User: The target is a bacterial HTH hxlR-type domain-containing protein: MVAKVEHRNRTGCPVACALDIIGDHWTLLIIRNLMFLGLHEYKEMLETEEQISSNILTLRLKMLQEAGLIASASHPESKRRKLYYLTPTGKDLIHVLVPLVLWSRRNLREHLRIPKDIDHLLETDPQAFLQETLQRLSDWERINLKTLQ

The starting antibody Fv, numbered sequentially along each chain, is: VH: DVQLQESGPSLVKPSQTLSLTCSVTGDSIENLFLSWIRKFPGNRLEYMGYVLNKGKNDYNPSLKSRISITRDTSKNQYYLDLNSVTTEDTATYYCANISLEYWGQGTLVTVSA VL: DIVLTQSPATLSVTPGNSVSLSCRASQSLYYFMHWYQQKSHESPRLLIKYEFTRVSGIPSRFRGRGRGTRFRLSINSVETEDFGMYFCQQSMDDPSTFGGGTKLEIK

Folding the sequences together gives this model.
């Protein structure tokens, strides 16, 4: 099936094709919320320090679902609410985001606030940070999604 | 296995400097960064601070004017200095790694005239 | 500073029964919440890191859960070795802070 992104085959450049999906400043922050902050609900994402608008968040969540990077399930305590989570393709973006974090640590250090245990792990063993993050995502899914309705 | 052990005086007089050493075995402190934590009578725990790379430190603001954490890689040791102590600094002092998974045994320091 | 409020202060239980300990934070910690056990004359022992992840060697009867600013540590079928102090700790913001503790004692 052909991808729904209209720009997919425009140039064939891997960077350009990736940017057609993740190339705005909100899309990767939403991925960051799911991947690194454990935020899975719409309301939680609205309340982050970056103060994303509801209009932008709604549009970006829809686009990310249509791109197959996130999925949703019914909230176990309220059928009106959804839990958003990364698909395997969405989790694969950790290999983009961890290098991005490391680049920021090297080049933008004075602007960063990172929890000290995470900052230390990124300094000494970023591959361990990556693996522990993937494990936490898997464990969260096992706890919250075992009844994939 | 990584082991941490605190050492220093058990009694310090008010207004003096409390000086403690954390000795590390089983890993080099070039790869292992430590924190200091203390537990007051009555079971209240307080995170005191840590130091990372050259000149980078993060001290509890309540202690910032009085605390210094240093290290000596050749001796594989961390040091805590707490200046101008009062009886309210009486506590059990621990060193631990930065994720607080490995703790020393703790050393009780009493501040009394 | 992020304030952590633990309740109850003391919890009396007969071995074999299950208990739940609470920790409330003054602001969202995401999942940067950890649980420690401390027995008399011992150092704190990390039980659960990052909300729900048991540290290696911790029995499965210990389970962590969290929601926003509210976190719980459950102990199913308490054993005599479980009695002691329990502390929650946050690593979300500096300085790191601890709760006031819950004493788990034999009923």

Reply: Every structure and binding outcome discussed here is a computational prediction rather than a measurement.

User: What happens with light Y30F and light F52P?

Reply: This variant is predicted to be strongly deleterious. Originally, light Tyr30 rests against target Leu37 and Leu39, and light Phe52 against target Arg136, Asp139, Trp140 and Ile143. The variant cannot be placed reliably, so its contacts are unknown. Proline may distort CDR-L2, but the lost tyrosine hydroxyl could also matter.

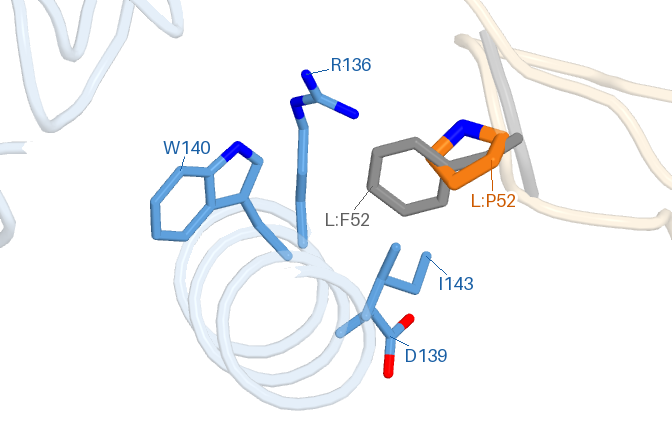
Light F52P, overlaid on the earlier design's pose near target Arg136, Asp139, Trp140 and Ile143, with the old side chain gray, the new orange and target residues blue. Only one of the repeated predictions is pictured each time, with dashes for its possible hydrogen bonds; a bond that most other predictions lack is treated as absent in the text.

User: What about light S91T and light S96N?

Reply: The pair is predicted to be neutral and is not kept. In CDR-L3, residue 91 only grazes target Pro115 and Asp117, and residue 96 target Lys116, both before and after. These modest polar swaps apparently add little.

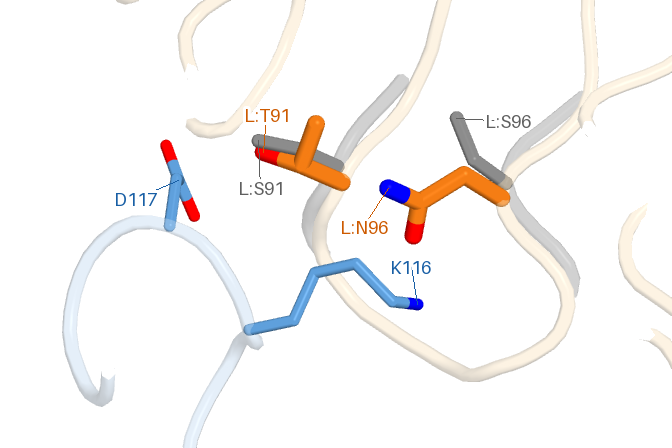
Light S91T and S96N beside target Lys116 and Asp117.

User: And light Y31V?

Reply: It is expected to enhance affinity greatly, and becomes the best design so far. Light Tyr31 in CDR-L1 hydrogen-bonds to the backbone of target Phe36 and packs against Phe36, Leu37 and Arg136. Valine merely brushes target Phe36, Leu37 and Gly38, while light Tyr50 gains contact with target Arg136. Removing the bulky ring may let neighboring residues settle better, outweighing the lost hydrogen bond.

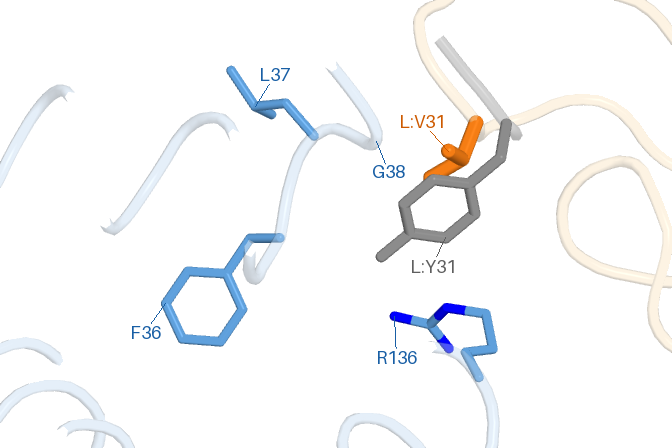
Light Y31V with target Phe36, Leu37, Gly38 and Arg136.

User: How do heavy L52F and light D94W fare?

Reply: The calculation disfavors them, and both are dropped. Heavy Leu52 in CDR-H2 has no stable contact, whereas phenylalanine reaches target His120 and Glu123. However, light Trp94 replaces a salt bridge to target Lys116 with simple packing. Heavy Ile98 also loses target Lys116, and light Phe52 loses target Ile143. The missing charge pair is a plausible cause, though neither substitution is tested alone.

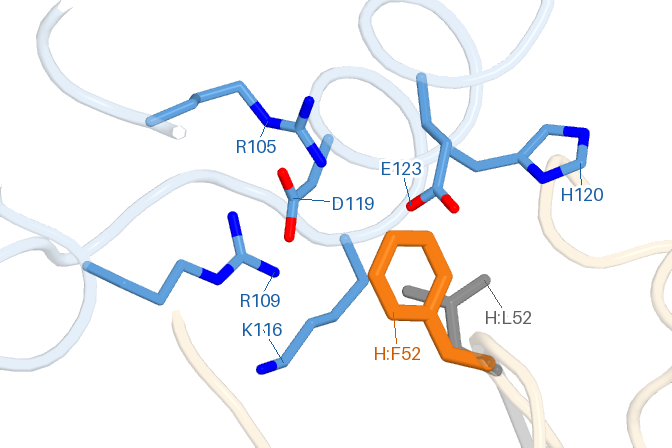
Heavy L52F near target Lys116, Asp119, His120 and Glu123.

User: What do heavy I29V and heavy L52D do?

Reply: Together they are expected to enhance affinity, giving a new best design so far. Neither position touches the target consistently, before or after. Elsewhere, heavy Asn31 gains a backbone hydrogen bond to target His120 and contact with Thr124, and heavy Ile98 reaches target Asp117. The benefit seems indirect, perhaps through loop positioning.

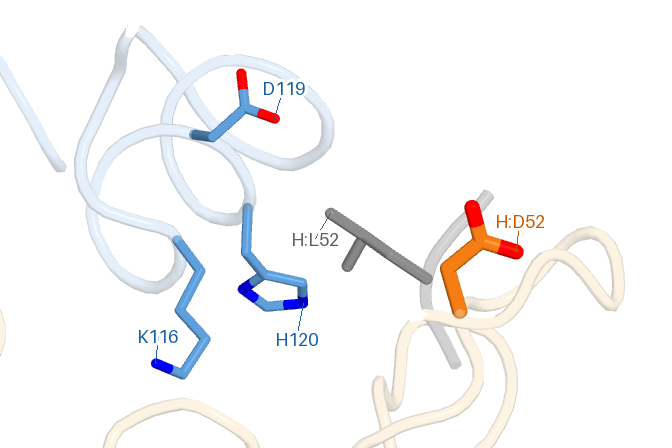
Heavy L52D near target Lys116, Asp119 and His120.

User: How about heavy F33L with light F52V?

Reply: This variant is favored by the calculation and becomes the best design so far. Heavy Leu33 in CDR-H1 preserves the ring's contact with target His120. Light Val52 gives up target Trp140 but keeps Asp139 and Ile143. Meanwhile, light Val31 packs against target Arg136, light Lys49 forms a salt bridge with target Glu132, and light Thr53 hydrogen-bonds to target Asp139. Smaller side chains may let these neighbors approach the helix.

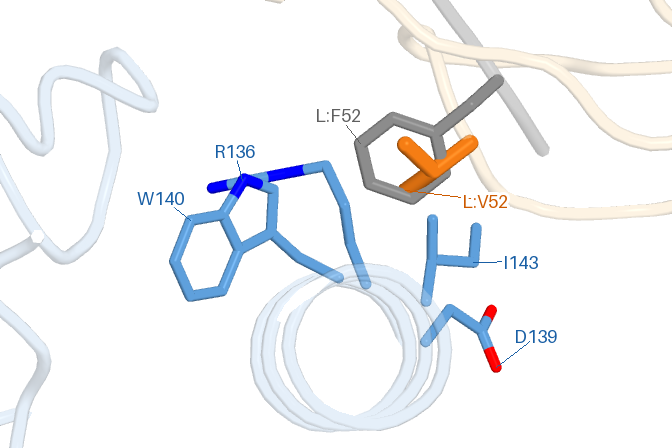
Light F52V against target Arg136, Asp139, Trp140 and Ile143.

User: What follows from heavy I98Y and light V52F?

Reply: Affinity is expected to fall, so neither is retained. Heavy Tyr98 in CDR-H3 trades target Lys116 for Leu121. Light Phe52 adds target Arg136 and Trp140, but light Val31 loses target Arg136, light Thr53 its hydrogen bond, and light Arg65 its contact with target Ile143. The ring may gain contacts at its neighbors' expense.

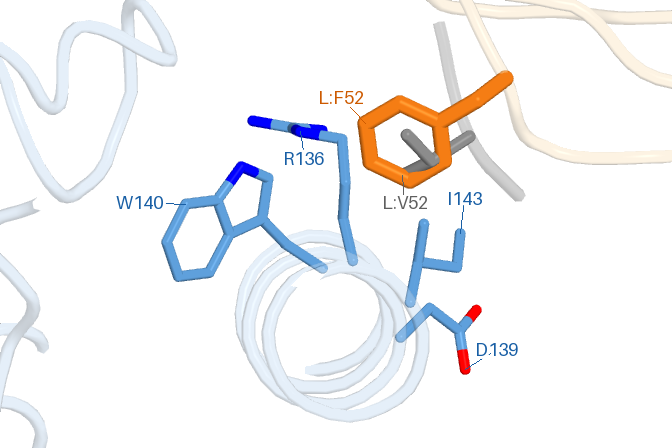
Light V52F against target Arg136, Asp139, Trp140 and Ile143.

User: And light T53H with light S91Y?

Reply: The prediction is strongly deleterious, and the pair is discarded. Light His53 keeps threonine's hydrogen bond to target Asp139 and adds packing against Gln135 and Arg136. Light Tyr91 presses on target Lys116 and Asp117, where serine made little contact. Light Arg65 loses target Ile143, but the mostly added contacts do not explain so large a decline.

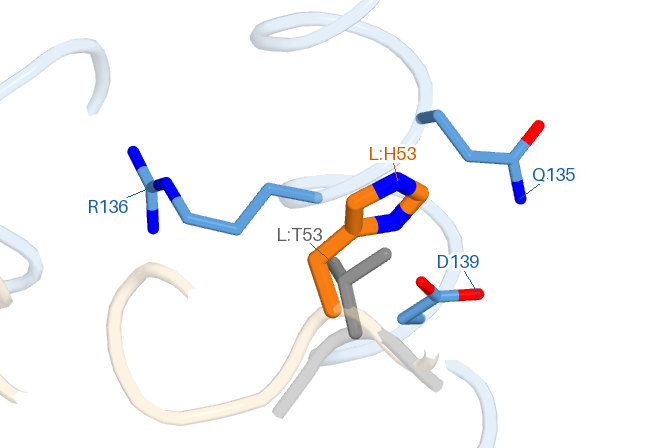
Light T53H beside target Gln135, Arg136 and Asp139.

User: What does heavy I98Y do alone?

Reply: It is predicted to be neutral, so isoleucine stays. Tyrosine keeps target Asp117 and His120 and exchanges Lys116 for Leu121. Heavy Asn53 gains target His120, and heavy Lys54 forms a salt bridge with target Glu123, without net benefit. This points to light V52F as the liability in their earlier pairing.

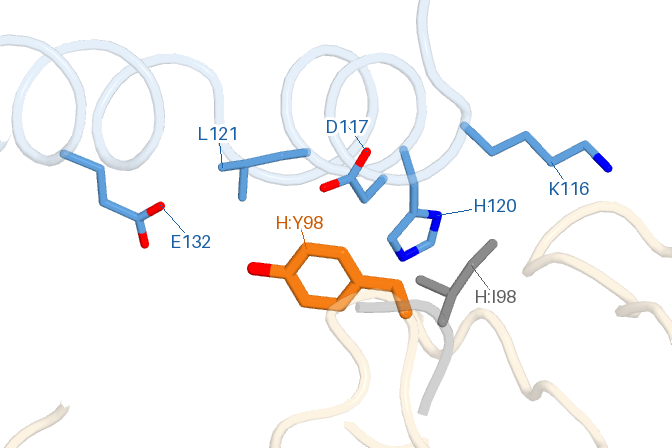
Heavy I98Y with target Lys116, Asp117, His120, Leu121 and Glu132.

User: What about light S91E and light D94L?

Reply: They are expected to reduce affinity sharply and are not carried forward. Light Leu94 loses aspartate's salt bridge to target Lys116 and finds no steady partner. Light Glu91 makes its own bridge to that lysine, but lies near the similarly charged target Asp117. Repulsion may make it a poor replacement.

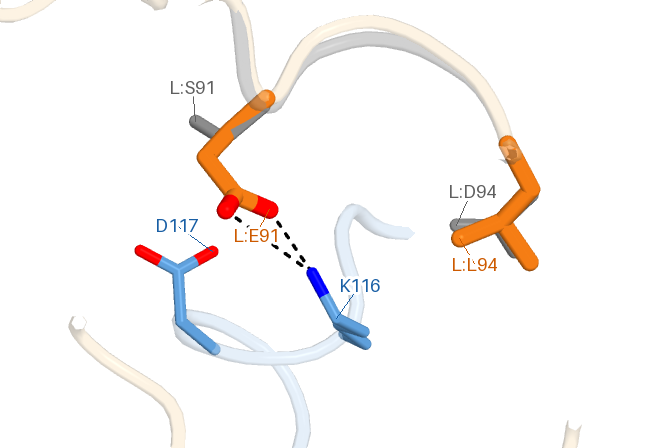
Light S91E and D94L near target Lys116 and Asp117.

User: How does heavy Y50S with light V52N compare?

Reply: The calculation strongly disfavors this variant, leaving the best design so far unchanged. Heavy Ser50 loses tyrosine's packing against target Lys116, and heavy Tyr47 loses that contact too, although heavy Asp58 gains a salt bridge there. Light Asn52 only skims target Asp139 and Ile143, where valine packed, and light Thr53 loses its hydrogen bond. Both substitutions remove nonpolar surface, which probably loosens two separate patches.

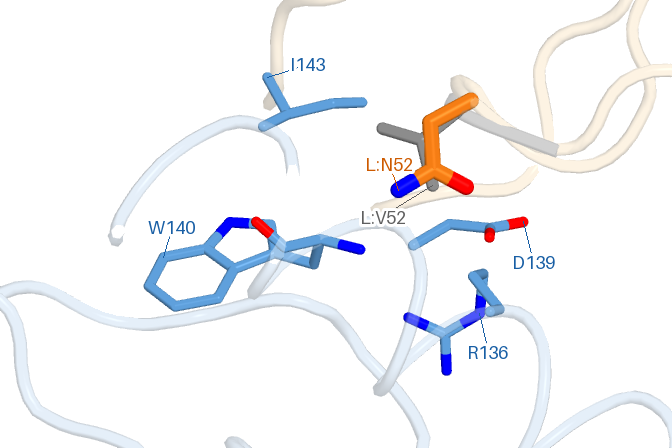
Light V52N near target Arg136, Asp139, Trp140 and Ile143.

User: And heavy D58L with light Y30T?

Reply: These are predicted to be deleterious and are set aside. Heavy Asp58 in CDR-H2 lightly touches target Lys116, while leucine makes no stable contact. Light Thr30 still meets target Leu37 and Leu39, and light Val31 gains a backbone hydrogen bond with target Leu37. Thinner coverage of the leucines, or less negative charge near the lysine, could be responsible.

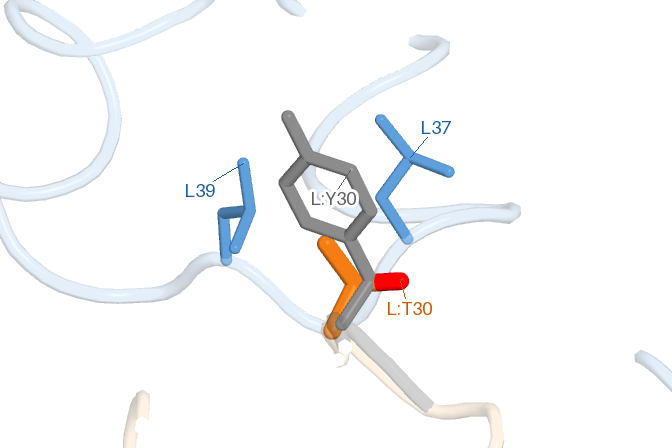
Light Y30T against target Leu37 and Leu39.

User: What happens with light T53Y and light S96K?

Reply: Reduced affinity is expected, so both are dropped. Light Tyr53 lies against target Glu132, Gln135 and Arg136 but forfeits the hydrogen bond to Asp139. Light Lys96 loses serine's faint contact with target Lys116, possibly through charge repulsion. Heavy Tyr47 also loses that lysine, while heavy Asp58 gains a salt bridge to it.

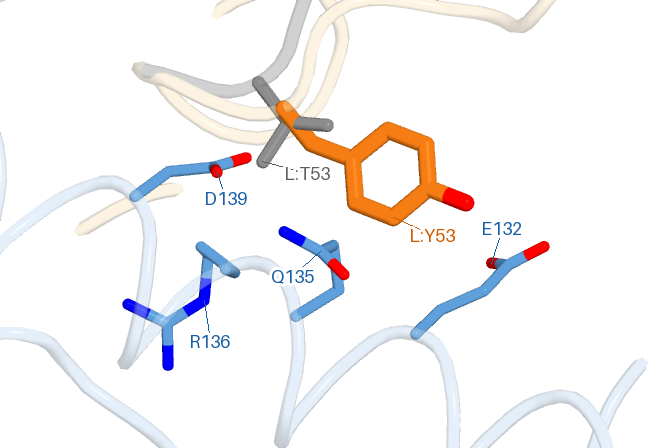
Light T53Y beside target Glu132, Gln135, Arg136 and Asp139.

User: What about heavy K54H?

Reply: It is predicted to be neutral and is not adopted. Heavy Lys54 in CDR-H2 has no steady contact, and histidine just grazes target Glu123, suggesting a peripheral position. Light Arg65 exchanges packing on target Ile143 for a salt bridge with Glu77.

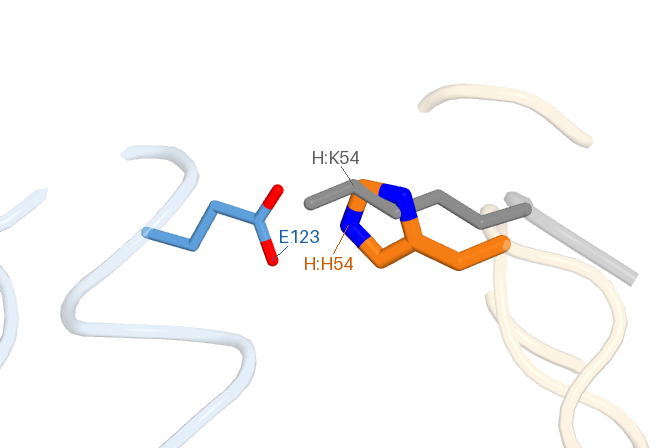
Heavy K54H near target Glu123.

User: Which design is best overall, and what does this target want?

Reply: The best carries heavy I29V, F33L and L52D with light Y31V and F52V. It is strongly favored over the start, and its interface is predicted with confidence: VH: DVQLQESGPSLVKPSQTLSLTCSVTGDSVENLLLSWIRKFPGNRLEYMGYVDNKGKNDYNPSLKSRISITRDTSKNQYYLDLNSVTTEDTATYYCANISLEYWGQGTLVTVSA VL: DIVLTQSPATLSVTPGNSVSLSCRASQSLYVFMHWYQQKSHESPRLLIKYEVTRVSGIPSRFRGRGRGTRFRLSINSVETEDFGMYFCQQSMDDPSTFGGGTKLEIK

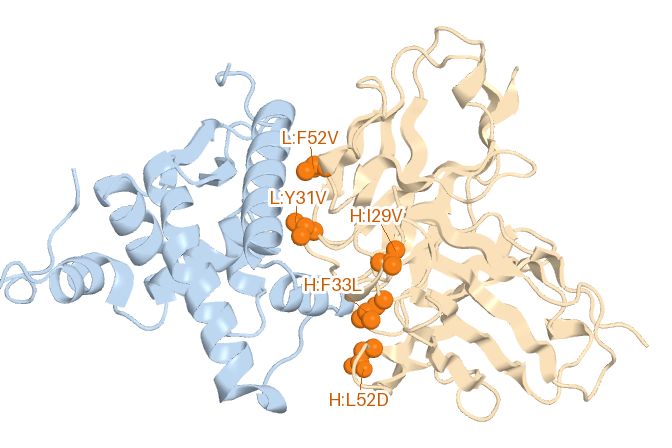
The final complex, with the target pale blue, the binder pale orange and side chains that differ from the start as orange spheres.

The predictions favor surrounding target Lys116 with aromatics at heavy 47 and 50 and an acid at light 94. Heavy Leu33 and Ile98 supply nonpolar packing against target His120, with tyrosine tolerated at heavy 98. Light Tyr50 hydrogen-bonds to target Asp117, light Phe32 rests on target Pro115, and light Tyr30 covers target Leu37 and Leu39.

Along the target helix from Glu132 to Ile143, they favor compact hydrophobic residues at light 31 and 52, leaving room for light Lys49 and Thr53 to reach the acids. The light framework also contributes, with Arg65 against target Ile143 and Arg67 pairing with target Glu41 and Glu77.

The clearest things to avoid are tyrosine at light 31 and phenylalanine at light 52. On evidence from paired substitutions only, the predictions also discourage proline or asparagine at light 52, rings at light 53, bulk or negative charge at light 91, and removing light Asp94 or heavy Tyr50.